Mutations in a nanobody designed against a TNase-like domain-containing protein from Alphaproteobacteria

Target sequence: MGRGTCVIDGDTIIVEREHIRIANIDAPEIGHPKCDAERRLGLVAKRRLAALMASGEIEISRGDPVNGRKKDRYGRTLATIYVDGIDVGETLVGEELARPWRGRREPWCN

Starting nanobody (VHH) sequence: EVQLVESGGGLVQPGRSLTLSCAASGFSISGLLVTWYRQAPGKQRELVAFILDDYTTYADSVKGRFTISRDNAKNSIYLQMNSLRPEDTALYYCAAIELLGPDSVDTKKYWGQGTQVTVSS

The site centers on a helical stretch of the target from Leu41 to Ser55, with strand residues Thr5 to Val7 and a patch at Glu95 and Leu97. The binder's CDR1 and CDR2 loops meet the helix, CDR2 also reaches the patch, and CDR3 spans helix and strand. Numbering is sequential along each chain.

All structures are computer models, and all binding effects are predicted from them rather than measured. Each candidate mutates the binder and is compared with the parent sequence, the best design so far.

The first candidate changes serine 104 to isoleucine in CDR3, where the serine only grazes target Gly2 and Ala50. This is predicted to strengthen binding and is carried forward. Ile104 rests against target Thr5, Ala50 and Met53 and pairs its backbone with that of Thr5. Burying the nonpolar side chain probably offsets losses elsewhere, including the bonds from binder Asp103 to target Val7 and Lys46.

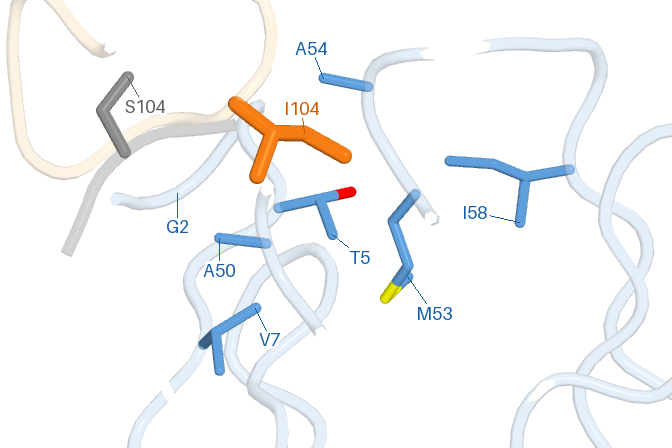
Serine 104 (old, gray) to isoleucine (new, orange), with target Thr5, Ala50 and Met53 (blue). Here and below, any dashes link polar atoms that lie close in one sampled model; the discussion ignores those that don't recur across predictions.

The next combines threonine 35 to tryptophan, phenylalanine 50 to tryptophan, isoleucine 97 to tyrosine and aspartate 103 to serine. On the target, the old residues respectively touch Arg48 (faintly), Arg48 and Leu97, Ala51 and Ser55, and Gly4 and Thr5. The set is computed to be strongly unfavorable. No reliable placement emerges, perhaps because three enlarged side chains crowd the interface.

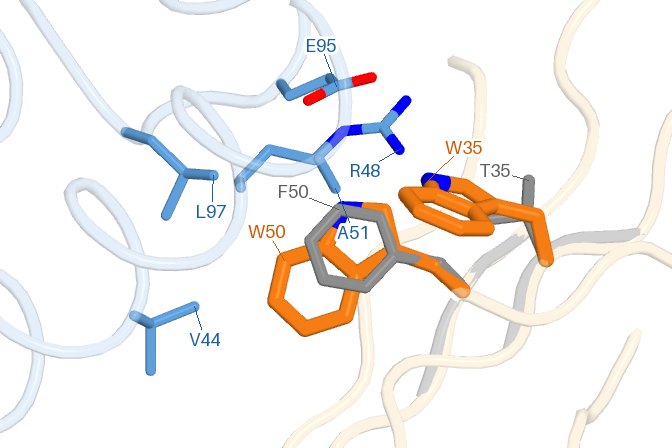
Phenylalanine 50 and threonine 35 to tryptophan, overlaid on the parent pose, with target Val44, Arg48 and Leu97.

Isoleucine 97 to valine trims a side chain lying against target Ala51 and Ser55. Predicted binding is about the same. Valine keeps only the Ala51 contact, suggesting that the other adds little.

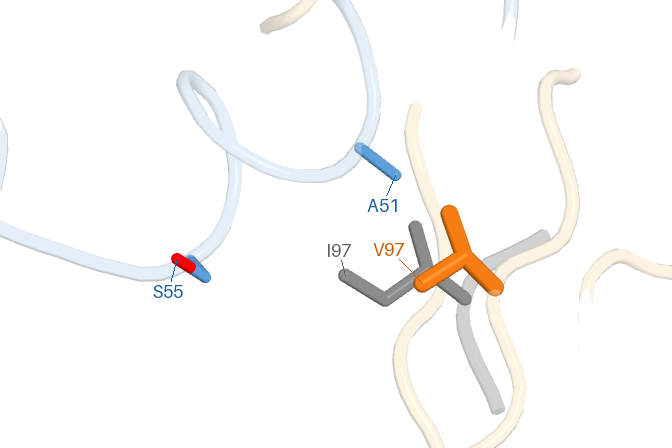
Isoleucine 97 to valine, with target Ala51 and Ser55.

Aspartate 103 to threonine replaces a residue that touches target Gly4 and hydrogen-bonds to the Thr5 backbone. The mutation is expected to hurt. Threonine contacts target Gly2, Thr5 and Cys6 but makes no hydrogen bond, which may be part of the cost.

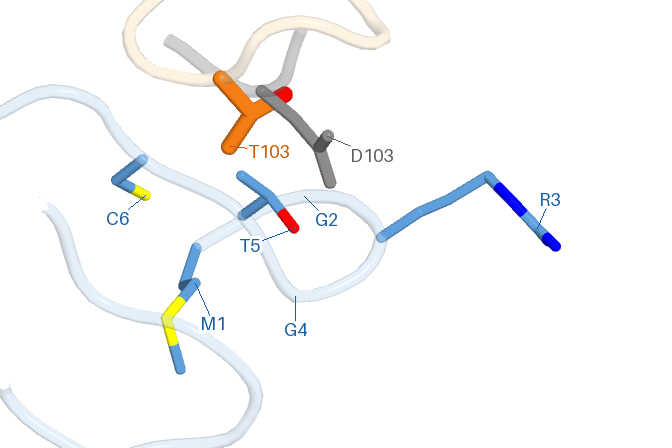
Aspartate 103 to threonine, with target Gly2, Thr5 and Cys6.

Aspartate 103 to histidine alters the same contact with target Gly4 and Thr5, and is computed to be roughly neutral. Histidine leans on target Cys6 instead, so the hydrogen bond appears replaceable.

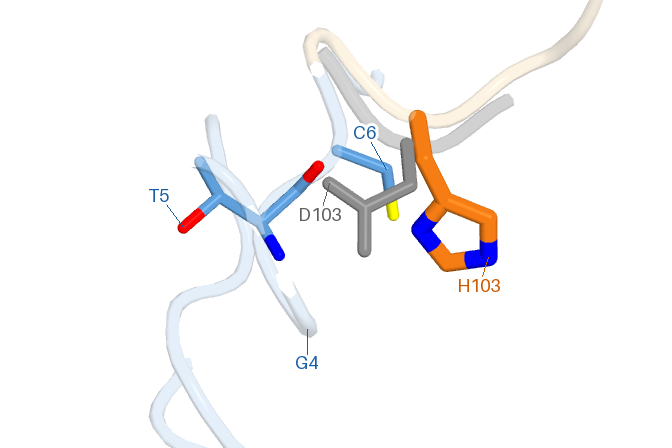
Aspartate 103 to histidine, with target Gly4, Thr5 and Cys6.

Isoleucine 104 to histidine exchanges the residue seated on target Thr5, Ala50 and Met53. Binding is predicted to weaken. Histidine lies against target Lys46 and Ala50 and loses the backbone pairing with Thr5, suggesting that a polar ring suits this largely nonpolar spot poorly.

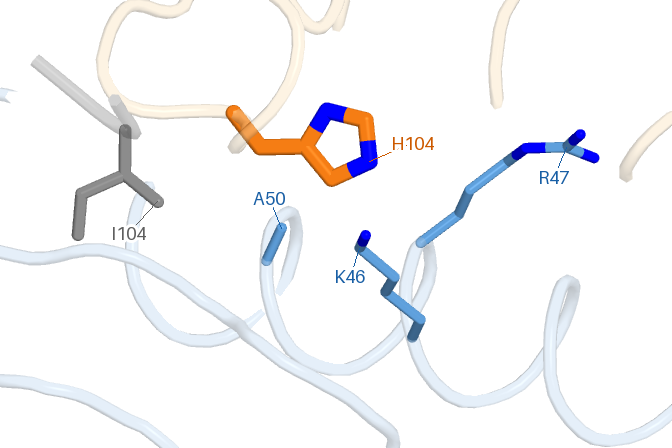
Isoleucine 104 to histidine, with the parent overlaid on the new pose, beside target Lys46, Arg47 and Ala50.

In CDR2, leucine 52 to isoleucine reshapes a side chain resting on target Val44 and Arg47. Little change in binding is expected. Isoleucine keeps only Arg47, but binder Asp53 gains a salt bridge to that arginine, possibly compensating.

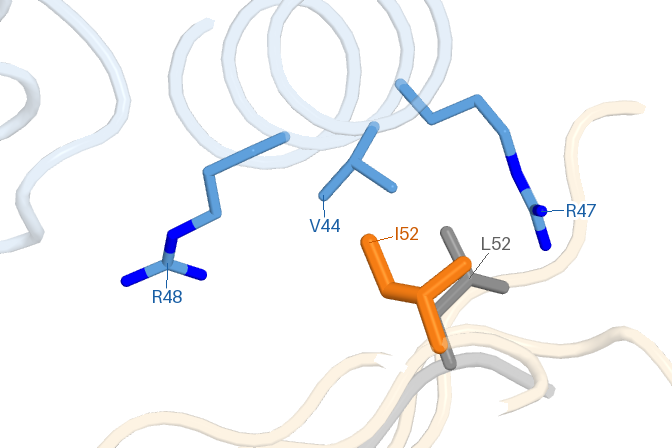
Leucine 52 to isoleucine, with target Val44, Arg47 and Arg48.

Tyrosine 55 to histidine swaps the CDR2 ring that contacts target Leu41, Val44 and Leu97. It is predicted to strengthen binding greatly and joins the parent sequence. His55 touches only Val44, while binder Leu33, Leu47 and Lys109 gain contacts with target Arg47, Glu95 and Ala54, respectively. The smaller ring may let the rest of the binder settle closer.

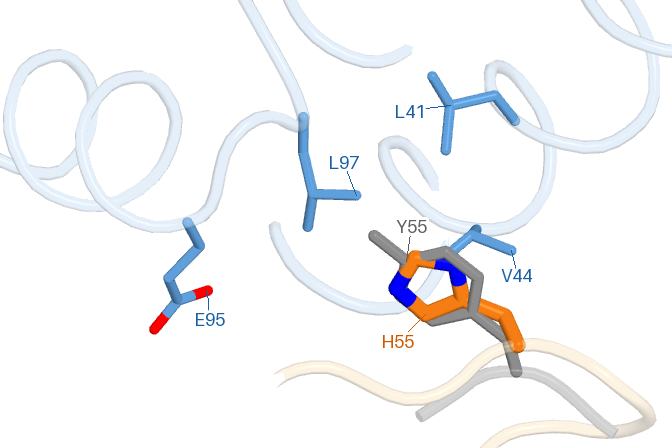
Tyrosine 55 to histidine, with target Leu41, Val44, Glu95 and Leu97.

Aspartate 103 to glycine removes a side chain now hydrogen-bonded to the backbone of target Gly4 and Thr5. This is computed to be unfavorable. Glycine merely brushes target Thr5 and Cys6, and the lost bonds and added flexibility may loosen the loop.

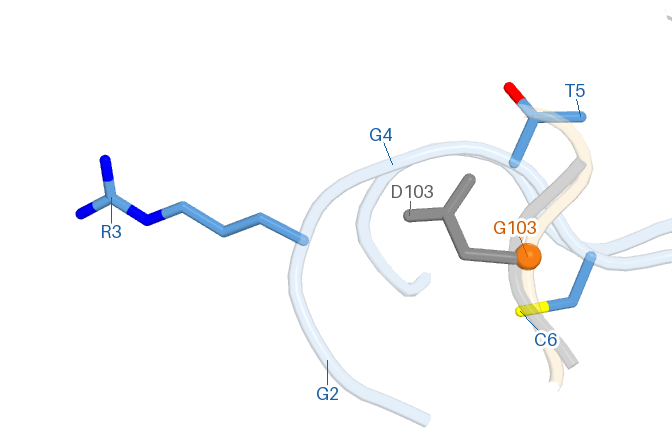
Aspartate 103 to glycine, with target Gly4, Thr5 and Cys6.

Another candidate joins leucine 33 to phenylalanine, leucine 52 to glycine, valine 105 to proline and lysine 109 to tyrosine. Together the leucines cover target Val44, Arg47 and Arg48, while the valine grazes Arg3 and the lysine bonds to the Ala54 backbone. Much weaker binding is predicted. The complex cannot be modelled with confidence, so no single cause can be identified.

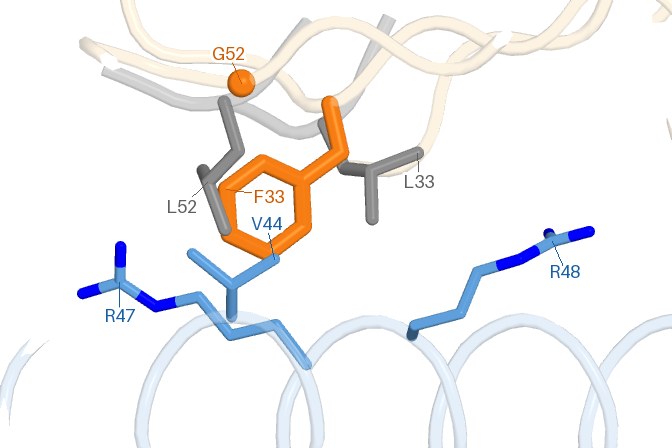
Leucine 33 to phenylalanine and leucine 52 to glycine, with target Val44, Arg47 and Arg48.

Threonine 35 to alanine, leucine 52 to tyrosine, isoleucine 97 to glutamine and aspartate 103 to glutamate come together. The old residues respectively meet target Arg48 (faintly), Val44 and Arg47, Ala51, and Gly4 and Thr5. The combination is expected to hurt badly. Its binding mode is uncertain, though bulkier or more polar groups may fit poorly against the helix.

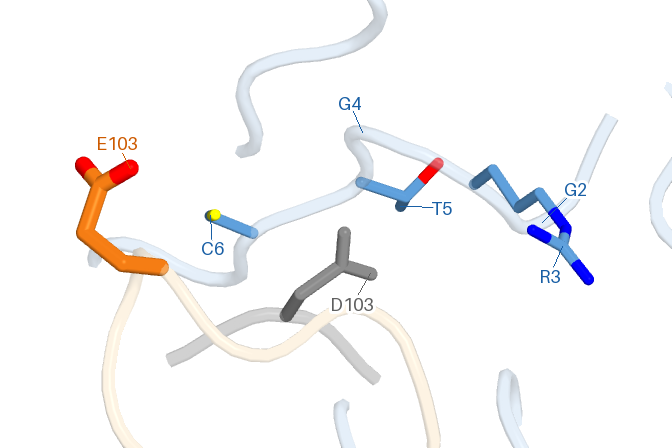
Aspartate 103 to glutamate, overlaid on the parent pose, with target Gly4, Thr5 and Cys6.

The following candidate carries glycine 31 to asparagine, leucine 32 to valine, threonine 57 to valine and isoleucine 104 to threonine. Binder Gly31 bonds through its backbone to target Arg47, which Leu32 grazes; Thr57 touches target Glu95; and Ile104 covers target Thr5, Ala50, Met53 and Ala54. The computed effect is unfavorable. The first three positions keep their contacts, but Thr104 only skims Ala50 and the binder shifts. Losing the isoleucine is a plausible cause, though not isolated here.

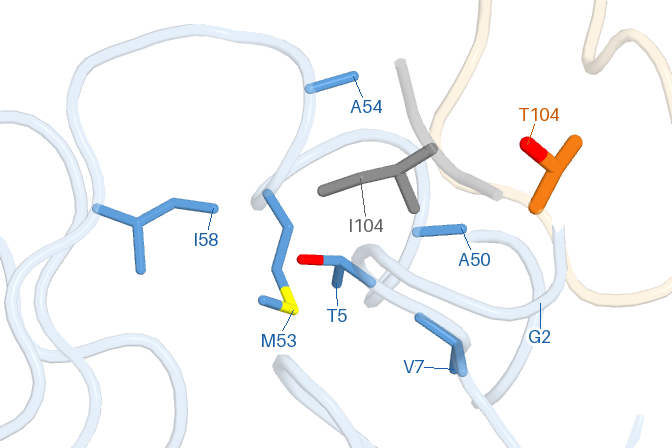
Isoleucine 104 to threonine, with target Thr5, Ala50, Met53 and Ala54.

Aspartate 103 to serine shortens the side chain bonded to target Gly4 and Thr5. Predicted binding holds roughly steady. Serine retains the bond to the Thr5 backbone, so the negative charge seems unnecessary.

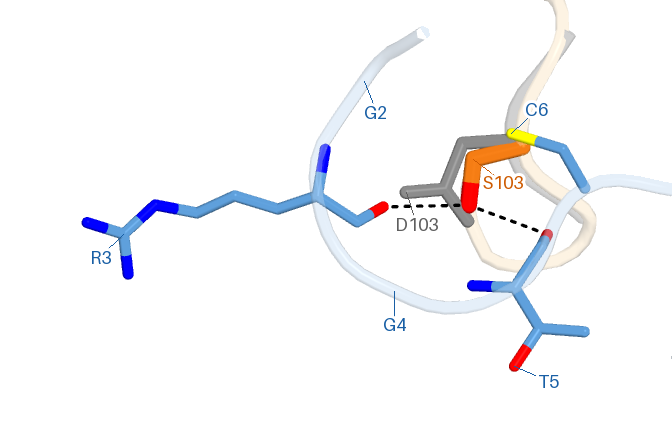
Aspartate 103 to serine, with target Gly4, Thr5 and Cys6.

In CDR1, leucine 33 to aspartate puts a charge where leucine lies against target Arg47 and Arg48. It is predicted to weaken binding. Aspartate forms a salt bridge with Arg48 and touches target Ala51, but leaves Arg47, and binder Phe50 loses target Val44. The bridge may not repay the lost nonpolar contact and the cost of stripping water from a carboxylate.

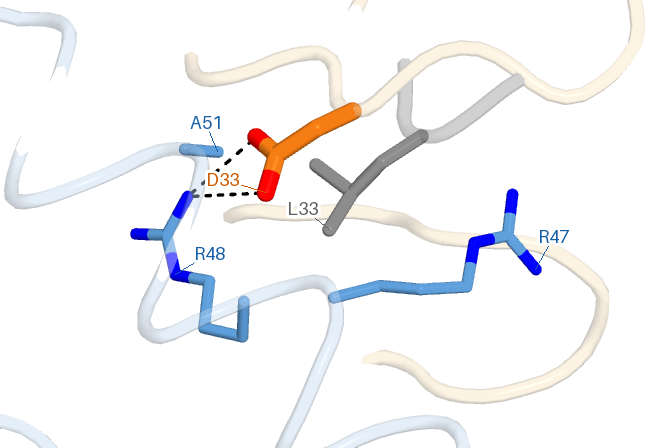
Leucine 33 to aspartate, with target Arg47, Arg48 and Ala51.

Glycine 31 to arginine adds a side chain to a residue whose backbone bonds to target Arg47. Essentially no change is expected. The bond persists, and the side chain apparently finds no partner.

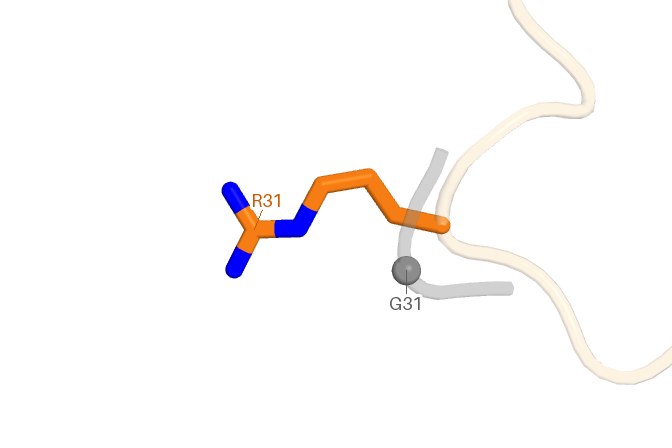
Glycine 31 to arginine, with no target residue near enough to draw.

Leucine 33 to glutamine is combined with proline 102 to aspartate, aspartate 103 to serine and lysine 109 to threonine. The old residues respectively contact target Arg47 and Arg48, Thr5 to Val7 (lightly), Gly4 and Thr5, and Ala54. Together the mutations are computed to be highly unfavorable. Gln33 and Ser103 bond to the backbones of target Arg47 and Thr5, and Asp102 forms a salt bridge with target Lys46. However, Thr109 makes no lasting contact and binder Phe50 loses target Val44 and Leu97, losses that may outweigh the polar gains.

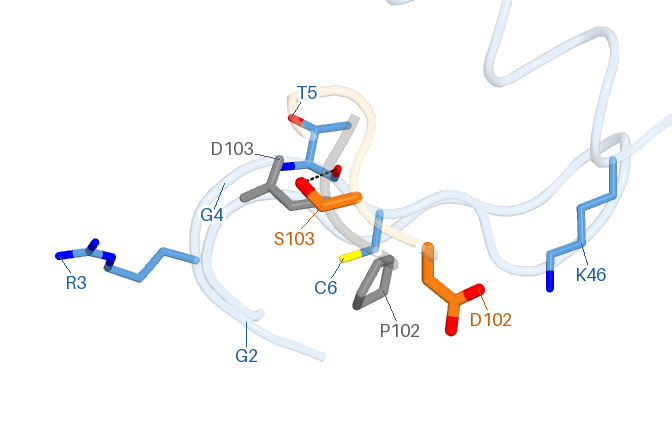
Aspartate 103 to serine and proline 102 to aspartate, with target Gly4, Thr5 and Lys46.

Within CDR3, leucine 99 to phenylalanine accompanies proline 102 to aspartate, valine 105 to serine and threonine 107 to isoleucine. The leucine rests on target Ala50, while the others only graze Thr5 to Val7, Arg3 and Ala54, respectively. This set is expected to help and is kept. Phe99 spans target Arg47 and Ala50, Ile107 also meets Ala50, and Ser105 has no stable partner. Asp102 pairs its backbone with target Val7 and forms a salt bridge with Lys46. These gains probably outweigh a few contacts lost elsewhere, but no mutation can be credited alone.

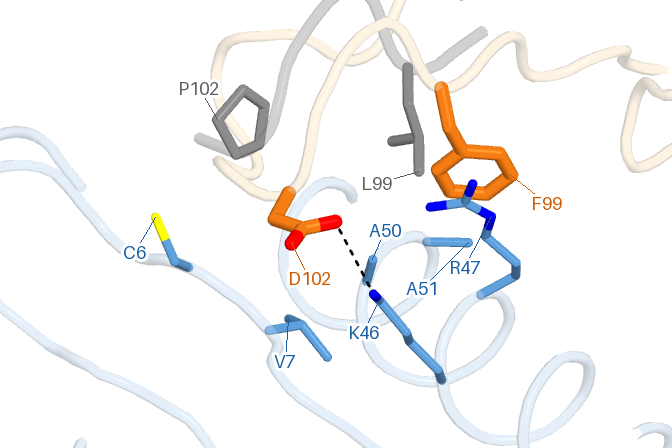
Proline 102 to aspartate and leucine 99 to phenylalanine, with target Val7, Lys46, Arg47 and Ala50.

This last candidate is the best overall and is predicted to bind far more strongly than the starting nanobody. It carries His55, Phe99, Asp102, Ile104, Ser105 and Ile107.

Final sequence: EVQLVESGGGLVQPGRSLTLSCAASGFSISGLLVTWYRQAPGKQRELVAFILDDHTTYADSVKGRFTISRDNAKNSIYLQMNSLRPEDTALYYCAAIEFLGDDISDIKKYWGQGTQVTVSS

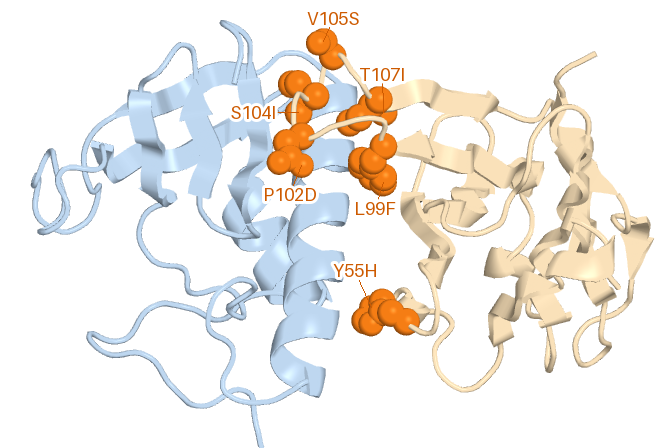
The final complex, with the target pale blue, the binder pale orange and the mutated side chains as orange spheres.

The predictions favor a binder that covers the target helix with nonpolar side chains and pairs its CDR3 backbone with the target strand. Binder Ile104 does both, with Phe99 and Ile107 joining it around target Ala50. Binder Leu33, Phe50 and Leu52 cover target Val44, Arg47 and Arg48, and histidine is preferred to tyrosine at position 55. Polar links run from binder Asp102 to target Lys46 and Val7, and from binder Lys109 to target Ala54. Position 103 accepts aspartate, serine or histidine, and similar aliphatic residues are tolerated at 52 and 97. The predictions argue against polar residues at 104, glycine or threonine at 103, aspartate at 33 despite the nearby arginines, and drastic changes to several helix-facing residues at once.